# Side-chain swaps in a minibinder against a HicB-like antitoxin

The target is a bacterial protein containing a HicB-like antitoxin domain.

Target sequence: MAKYYYAAFIPDAESGFSIFCPDFPEVASQGETVEECMDMAAEALALTVEEYAKARKPLPEPCGLEEARRRIEKELAELEVEAAGEILYQLIPAPSVDLTPVKISLSIAKSVLESIDAKAARSGMTRSGFMAAAAQAYDAQRPGASC

Starting binder sequence: MDNEEKLRNLLKELLDEHRKIFFNYLDPDEPLALEIKKSMMNYLFEGFRLLKKADESEEAKKAVEELAEEVEKDLEEFMEKVKKHLSQ

This is the structural model for those sequences.
């Protein structure tokens, strides 16, 4: 079951936002628009959730909106930082990190499979490990690089 | 790499270092954690402000270069401060 955590988008003086998560003090990010902030918050949260899973640490229980406001306002006061405008609070879904292996069957071009196996071997990975890592990295095409 | 691209990359490194330090090494309520986070937040706010202004003047371009140098130096020092703290 997916959990949702608040992210606070704290406006900068001219444009853009700093991003904090009240439930995860280690999360900090930034974005220029609310849409970008949603993406950046989701990315930062996913990295953090993965680290919790690898460390076998339970995720914190999500706080509600009023507690999120209280924590962010306290944190900004302690940091001596003033938001340049109204702070936006958005719920971000935490990815499910279930490391249980699942068997799948697929058909794939022989030459593509050979490329996968070569890349996996160079990286010290299993075929399935490489395929999983490559699929996660594919989202890197969403930033405007080369498009 | 021009100074604007360098500063953008350093700000990304700053965010990654923040996550590493606060996940692995420091409790957010500790005085050192507040000190480091204040420094990082100041760099984030100043960095984005300067990057938006970089093409407006030579003074703005020079400020970007100077901030990038300052951030680069402090990135090295943050982990050193954490190591010193943990050894006490």
């Amino acid at each position: 079951m997916a959990k949702y955590y608040y992210a606070a988008f704290i406006p900068d003086a001219e444009s853009g936002f700093s991003i904090f998560c009240p439930d995860f003090p280690e999360v900090a990010s930034q974005g220029e628009t609310v849409e970008e902030c949603m993406d950046m918050a989701a990315e930062a949260l996913a990295l953090t959730v993965e680290e919790y899973a690898k460390a076998r640490k339970p995720l914190p229980e999500p706080c509600g909106l009023e507690e999120a406001r209280r924590r962010i306002e306290k944190e900004l006061a302690e940091l001596e930082v003033e938001a340049a405008g109204e702070i936006l609070y958005q719920l971000i879904p935490a990815p499910s990190v279930d490391l249980t292996p699942v068997k799948i069957s697929l058909s794939i071009a022989k030459s593509v499979l050979e490329s996968i196996d070569a890349k996996a071997a160079r990286s010290g990975m299993t075929r399935s490990g490489f395929m999983a890592a490559a699929a996660q990295a594919y989202d890197a095409q969403r930033p405007g690089a080369s498009c | 790499m021009d100074n604007e691209e360098k500063l953008r990359n350093l700000l990304k490194e700053l965010l990654d270092e923040h996550r590493k330090i606060f996940f692995n090494y420091l409790d957010p309520d500790e005085p050192l954690a507040l000190e480091i986070k204040k420094s990082m937040m100041n760099y984030l706010f100043e960095g984005f402000r300067l990057l938006k202004k970089a093409d407006e003047s030579e003074e703005a371009k020079k400020a970007v270069e100077e901030l990038a140098e300052e951030v680069e130096k402090d990135l090295e020092e943050f982990m050193e401060k954490v190591k010193k703290h943990l050894s006490q």

All structures and effects on binding described here are computed rather than measured, so they may be mistaken.

## Histidine in place of Phe23

With histidine in place of Phe23 in the binder's first helix, the variant comes out far behind in the prediction. Phenylalanine lies against the target's Glu26, Glu51, Tyr52, Ala55 and Lys57, whereas the histidine variant cannot be placed reliably on the target. This patch probably prefers a larger, less polar ring. The starting design remains the incumbent, the best so far.

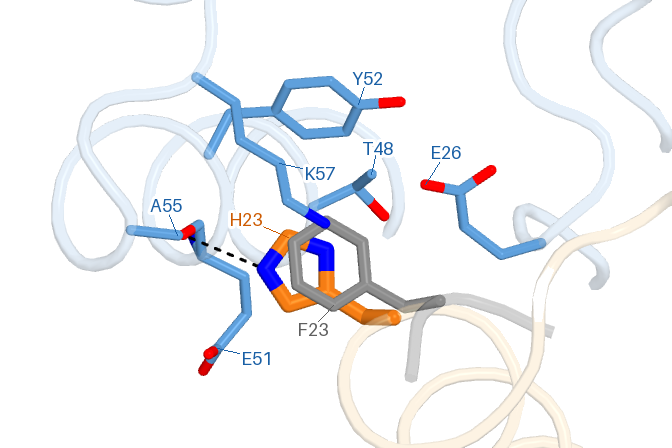
Histidine (orange) in place of Phe23 (gray), with target residues in blue, including Glu51, Tyr52 and Ala55. Dashes in these pictures mark polar contacts in a single prediction; a bond that most other predictions lack is treated as absent in the text.

## Isoleucine in place of Lys38

Isoleucine in place of Lys38, in the second helix, has a strongly negative predicted effect. Lysine forms a salt bridge with the target's Glu80, which a short, uncharged side chain cannot do. That loss may matter, though the variant yields no dependable complex to inspect. Lys38 stays.

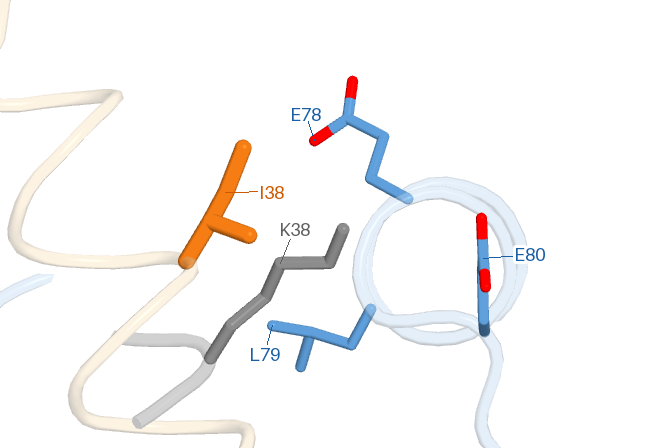
Isoleucine in place of Lys38, with the target's Glu78, Leu79 and Glu80.

## Lysine in place of Arg19

Putting lysine in place of Arg19, in the first helix, makes the modelled interaction much weaker. Arginine rests against the target's Leu47 and pairs with its Glu51. Lysine preserves the charge, yet the binder's position becomes uncertain, suggesting that arginine's reach or broad, flat tip matters. The swap is dropped.

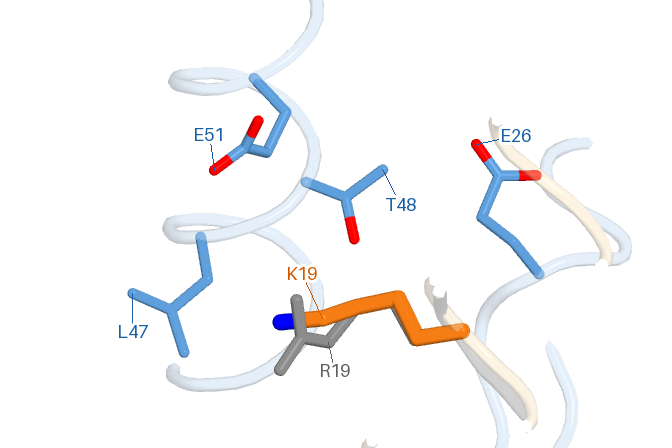
Lysine in place of Arg19, with the target's Glu26, Leu47, Thr48 and Glu51.

## Glutamate in place of Leu15

Glutamate in place of Leu15, also in the first helix, comes out ahead in the prediction and gives a new incumbent. Leucine sits against the target's Ala28 and Ser29, while glutamate only grazes these and Gln30. The binder's Arg19 also loses its salt bridge to target Glu51. A polar side chain may suit this partly polar surface, but the contacts do not explain the gain.

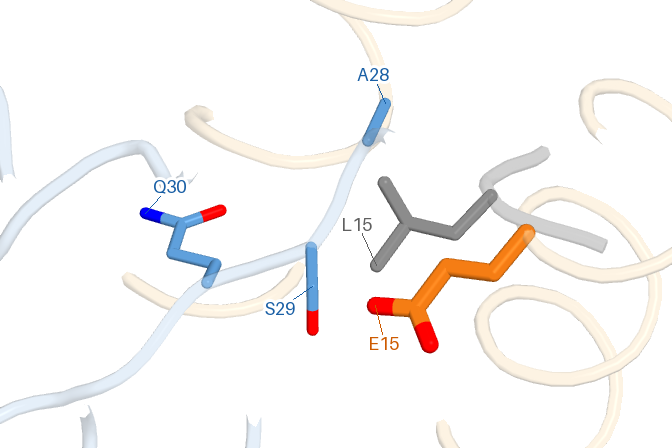
Glutamate in place of Leu15, with the target's Ala28, Ser29 and Gln30.

## Glutamine in place of Asp29

Glutamine in place of Asp29, in the loop between the binder's helices, leaves the prediction about level, so the incumbent stands. Aspartate makes a salt bridge with the target's Lys74 but also lies near its negatively charged Glu78. Glutamine makes no lasting contact, and giving up an attraction along with a repulsion may roughly cancel out.

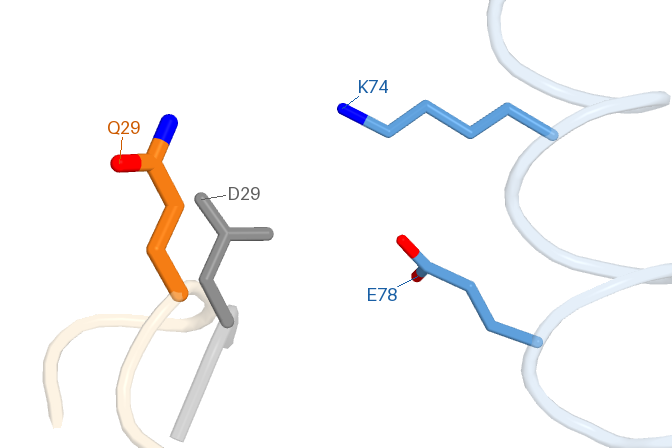
Glutamine in place of Asp29, with the target's Lys74 and Glu78.

## Valine in place of Met41, isoleucine in place of Phe45

With valine in place of Met41 and isoleucine in place of Phe45, both in the second helix, the modelled interaction gets much stronger. Valine keeps methionine's contact with the target's Phe20. Position 45 trades the target's polar Asp12 and Ser18 for its hydrophobic Val81, and the binder's Leu44 now meets target Ala28 and Gln30. Compact side chains may let this helix settle more snugly, though neither swap can be credited alone. Both carry forward.

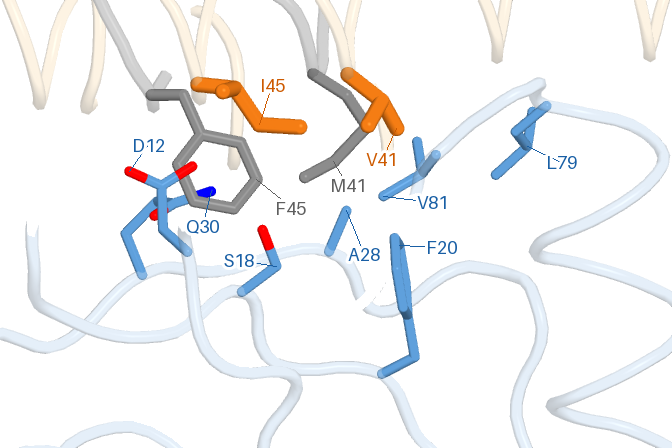
Valine in place of Met41 and isoleucine in place of Phe45, with the target's Asp12, Ser18, Phe20 and Val81.

## Lysine in place of Glu15, arginine in place of His18

The predicted effect of lysine in place of Glu15 and arginine in place of His18 is negative, and neither first-helix swap is kept. Lysine retains contact with the target's Ser29, adds a hydrogen bond to it and reaches Ala28. Arginine, however, loses histidine's hydrogen bond to the backbone of target Glu26 and finds no stable partner. That loss could outweigh the gains, but the swaps are not tested separately.

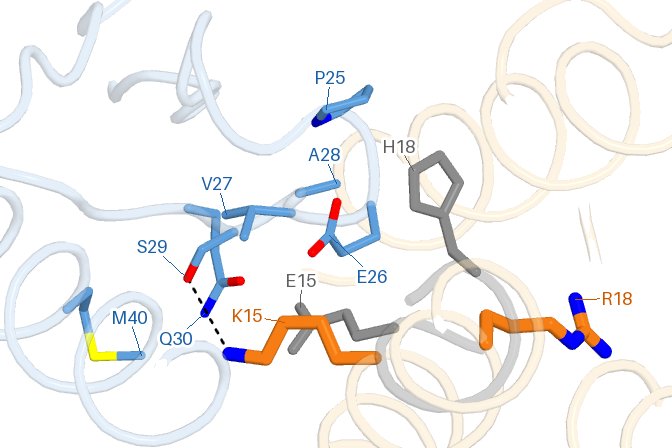
Lysine in place of Glu15 and arginine in place of His18, with the target's Glu26, Ala28 and Ser29.

## Valine in place of Lys37

A variant with valine in place of Lys37 falls far behind in the prediction and is set aside. This second-helix lysine lies against the target's Phe20 and Leu79, hydrogen-bonds to its Pro25 backbone and forms a salt bridge with its Glu75. With valine, no convincing bound arrangement emerges. The site seems to need lysine's combination of a long hydrocarbon stem and a charged tip.

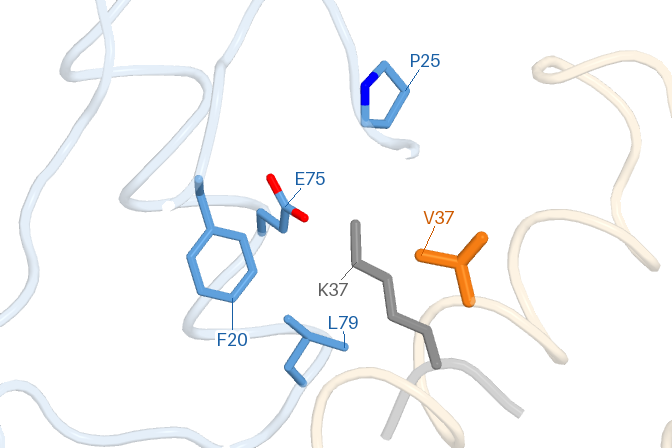
Valine in place of Lys37, with the target's Phe20, Pro25, Glu75 and Leu79.

## Valine in place of Met40, alanine in place of Phe48

Valine in place of Met40 and alanine in place of Phe48, both in the second helix, have a positive predicted effect, and this variant becomes the incumbent. Position 40 has no consistent target contact before or after. Phenylalanine at 48 covers the target's Gln30, Gly31 and Glu32; alanine keeps Gln30, and its backbone hydrogen-bonds to target Ser15. Elsewhere, the binder's Lys12 gains a salt bridge with target Glu43. The pair may slightly reseat the binder, with each swap's share unknown.

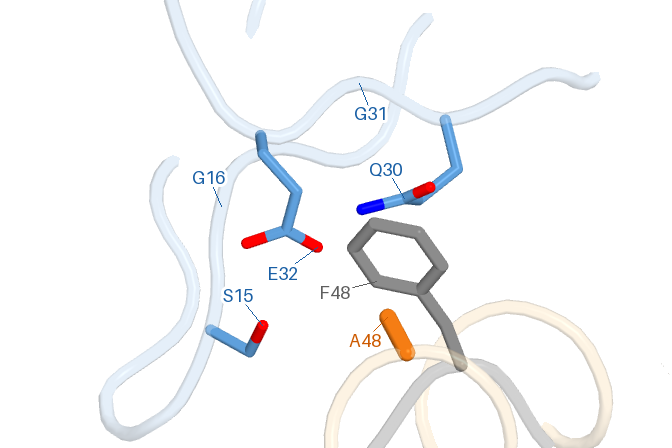
Alanine in place of Phe48, with the target's Ser15, Gln30, Gly31 and Glu32.

## Aspartate in place of Glu15, valine in place of Arg19

When the first helix carries aspartate in place of Glu15 and valine in place of Arg19, the modelled interaction gets much weaker. In the incumbent, Glu15 hydrogen-bonds to the target's Ser29, whereas the shorter aspartate merely brushes Ala28. Valine keeps arginine's contacts with target Glu26 and Leu47 but loses Thr48. Reduced reach at either position is a plausible cause, and both swaps are dropped.

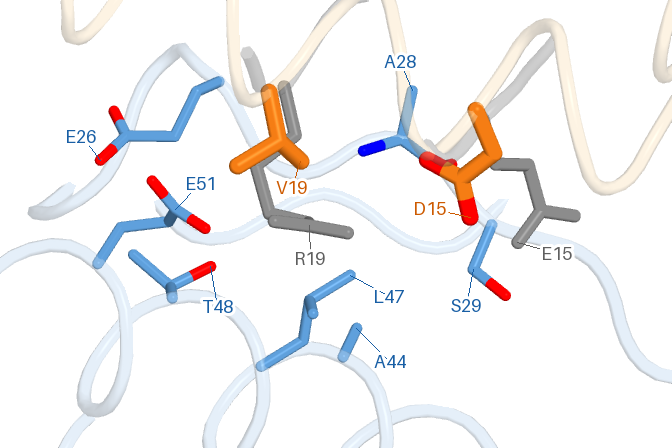
Aspartate in place of Glu15 and valine in place of Arg19, with the target's Ala28, Ser29, Leu47 and Thr48.

## Phenylalanine in place of Asn9, arginine in place of Ala48

Phenylalanine in place of Asn9 and arginine in place of Ala48 are roughly neutral in the prediction, so the incumbent holds. Position 9, in the first helix, engages the target in neither form. Arginine stretches across the target's Ser15, Gly16, Phe17, Gln30 and Glu32, hydrogen-bonding to Gln30 and to the Ser15 and Phe17 backbones. These additions bring no clear advantage, perhaps because immobilizing arginine and stripping away its water carry a cost.

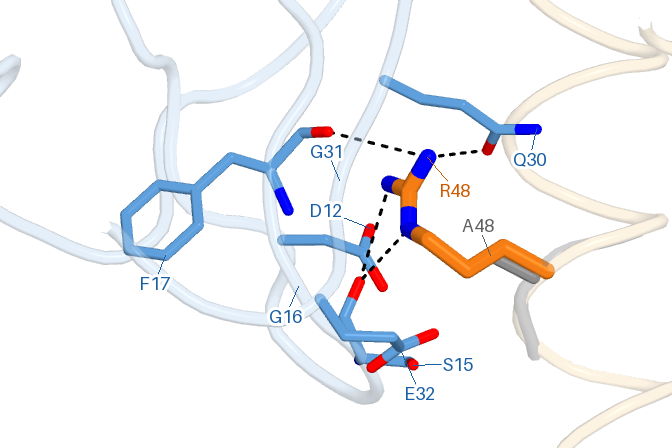
Arginine in place of Ala48, with the target's Ser15, Phe17, Gln30 and Glu32.

## Proline in place of Arg8, valine in place of Leu44

With proline in place of Arg8 and valine in place of Leu44, the variant comes out behind in the prediction and is not kept. Position 8 makes no regular target contact either way, but proline lacks a backbone amide hydrogen and may disturb the first helix. In the second helix, leucine touches the target's Ala28 and Ser29, while valine meets Gln30 instead. Either change could be responsible.

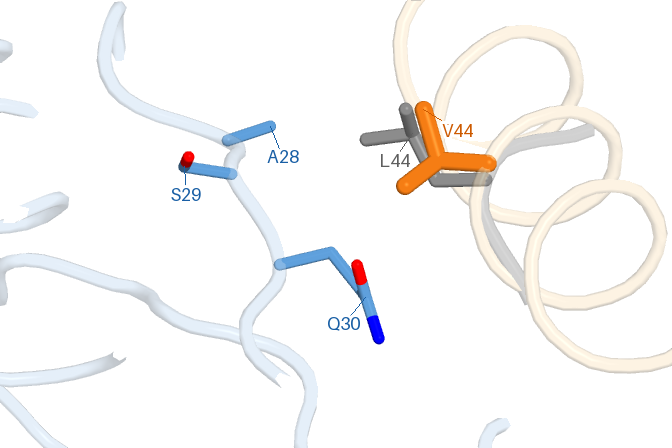
Valine in place of Leu44, with the target's Ala28, Ser29 and Gln30.

## Serine in place of Phe22, threonine in place of Lys37

Serine in place of Phe22 and threonine in place of Lys37, one in each helix, weaken the modelled interaction. Serine still touches the target's Glu26 but loses the ring's contact with Pro25. Threonine keeps only target Leu79, giving up Phe20, the hydrogen bond to Pro25 and the salt bridge to Glu75. Both swaps thus withdraw from Pro25, which may contribute to the decline. The incumbent is unchanged.

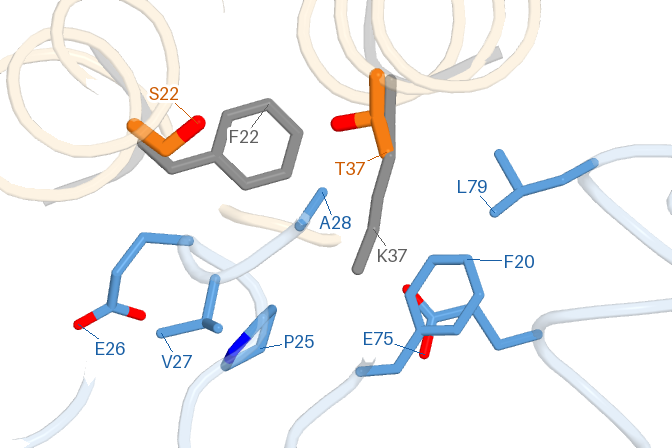
Serine in place of Phe22 and threonine in place of Lys37, with the target's Pro25, Glu26, Glu75 and Leu79.

## Phenylalanine in place of Lys38, tryptophan in place of Val41

For phenylalanine in place of Lys38 together with tryptophan in place of Val41, the predicted effect is negative. Phenylalanine contacts the target's Leu79 and Val81 but forfeits the salt bridge to Glu80. Tryptophan keeps target Phe20 and adds Val81 and a hydrogen bond to Ser18. The lost charge pair, or extra bulk along the second helix, may outweigh these additions. Neither swap carries forward.

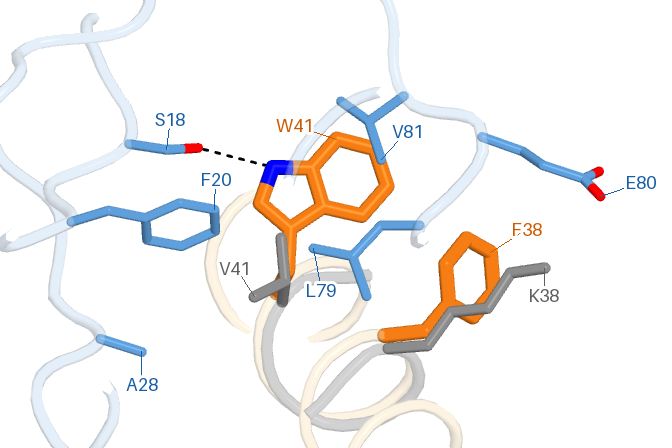
Phenylalanine in place of Lys38 and tryptophan in place of Val41, with the target's Ser18, Phe20, Glu80 and Val81.

## Asparagine in place of His18 and Ile45

Asparagine in place of both His18 and Ile45 puts the variant behind in the prediction, and the incumbent stays. At 18, asparagine preserves the hydrogen bond to the target's Glu26 backbone but not histidine's packing against that residue. At 45, it exchanges target Val81 for contact with Asp12 and a hydrogen bond to Ser18. Hydrogen bonds appear to be a poor substitute for the packing lost across this pair.

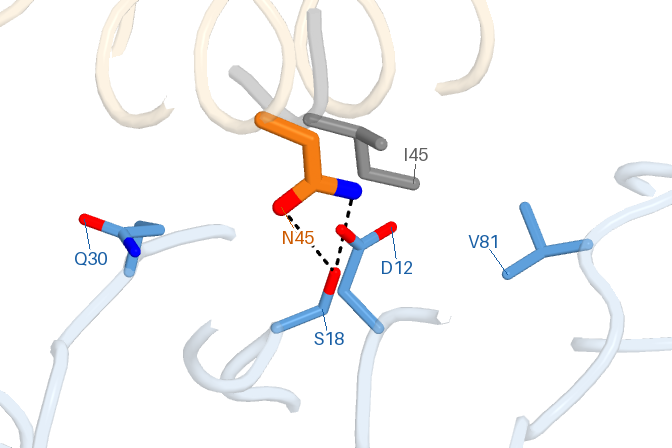
Asparagine in place of Ile45, with the target's Asp12, Ser18 and Val81.

## Histidine in place of Leu34, tyrosine in place of Lys37

Histidine in place of Leu34 and tyrosine in place of Lys37 have a large negative predicted effect and are discarded. In the incumbent's second helix, Leu34 leans on the target's Glu78 and Leu79, beside Lys37 and its salt bridge to target Glu75. The variant has no trustworthy placement, so its contacts are unknown. The result fits a need for lysine at 37, although histidine may also contribute.

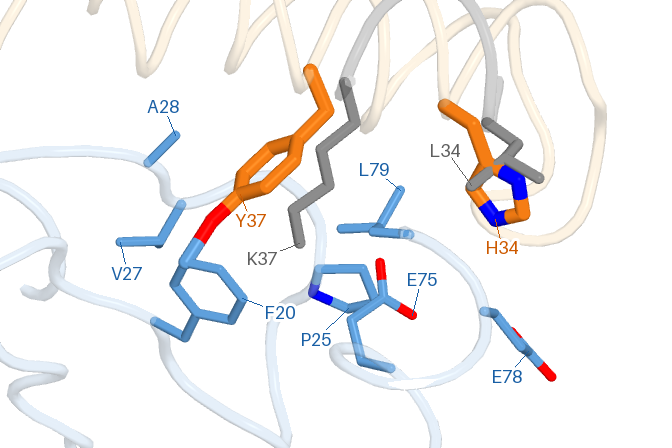
Histidine in place of Leu34 and tyrosine in place of Lys37, with the target's Phe20, Glu75, Glu78 and Leu79.

## Isoleucine in place of Leu34

With isoleucine in place of Leu34, the modelled interaction is essentially unchanged, and leucine is retained. Isoleucine keeps the target's Glu78 but loses Leu79, while the binder's Lys37 gains packing against target Glu75. The position seems to tolerate a differently branched hydrophobic side chain of the same size.

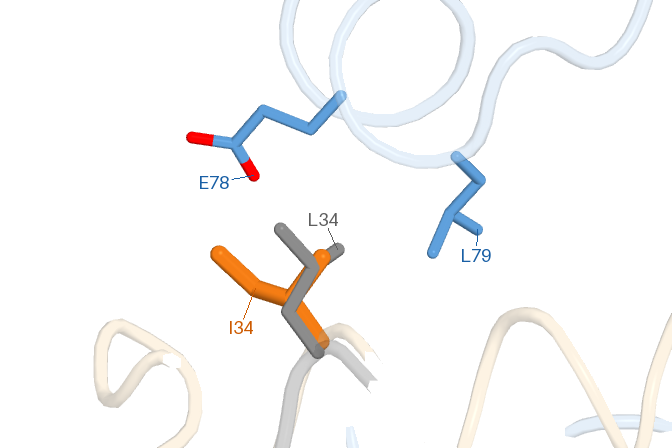
Isoleucine in place of Leu34, with the target's Glu78 and Leu79.

## Tyrosine in place of Pro28 and Val40

Tyrosine in place of both Pro28 and Val40 leaves the variant far behind in the prediction, so neither swap is adopted. In the binder's loop, Tyr28 keeps proline's contact with the target's Pro25 and adds a hydrogen bond to Glu26. In the second helix, Tyr40 reaches target Ala28 and hydrogen-bonds to its backbone, where valine has no partner. These contacts do not account for the drop; a looser loop or crowding by the rings might.

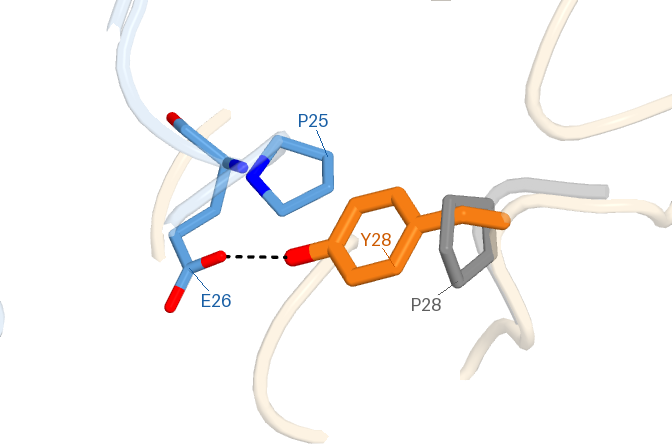
Tyrosine in place of Pro28, with the target's Pro25 and Glu26.

## The final design and what the target wants

The best design overall has glutamate in place of Leu15, valine in place of both Met40 and Met41, isoleucine in place of Phe45 and alanine in place of Phe48. It comes out far ahead of the start in the prediction, with a confidently modelled interface.

Final binder sequence: MDNEEKLRNLLKELEDEHRKIFFNYLDPDEPLALEIKKSVVNYLIEGARLLKKADESEEAKKAVEELAEEVEKDLEEFMEKVKKHLSQ

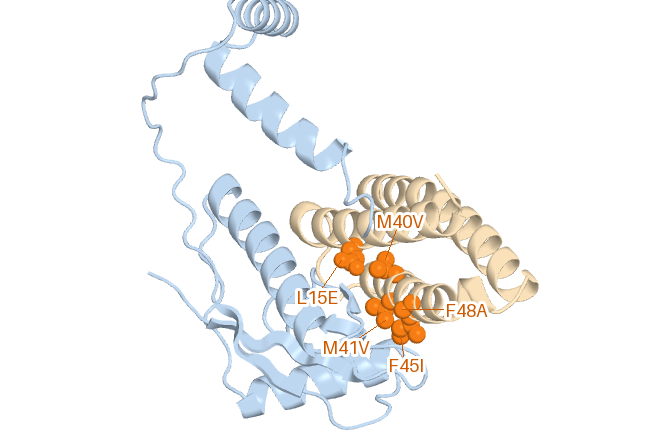
The whole final complex, with the target pale blue, the binder pale orange and side chains that differ from the start as orange spheres.

On the binder's first helix, the predictions favor phenylalanine at 23 against the target's Tyr52 and Ala55, and arginine at 19 reaching its Leu47 and Thr48. They also favor glutamate at 15 beside target Ser29. Paired swaps give less direct support for histidine at 18 and phenylalanine at 22, along the target loop containing Pro25 and Glu26.

On the second helix, they favor lysines at 37 and 38, which pair with the target's Glu75 and Glu80 while lying against its Leu79. Modestly sized hydrophobic side chains suit the nearby positions: leucine or isoleucine at 34 and, judging from paired swaps, valine at 41 against target Phe20, leucine at 44 against Ala28 and isoleucine at 45 against Val81. Position 48 appears to accept either alanine or arginine.

The predictions argue against shortening the long charged side chains, making the hydrophobic contacts polar, putting proline in the first helix or adding bulky rings around the loop and second helix. Extra hydrogen bonds alone are no sign of stronger predicted binding, and the favored designs combine compact packing with charged side chains long enough to reach their partners.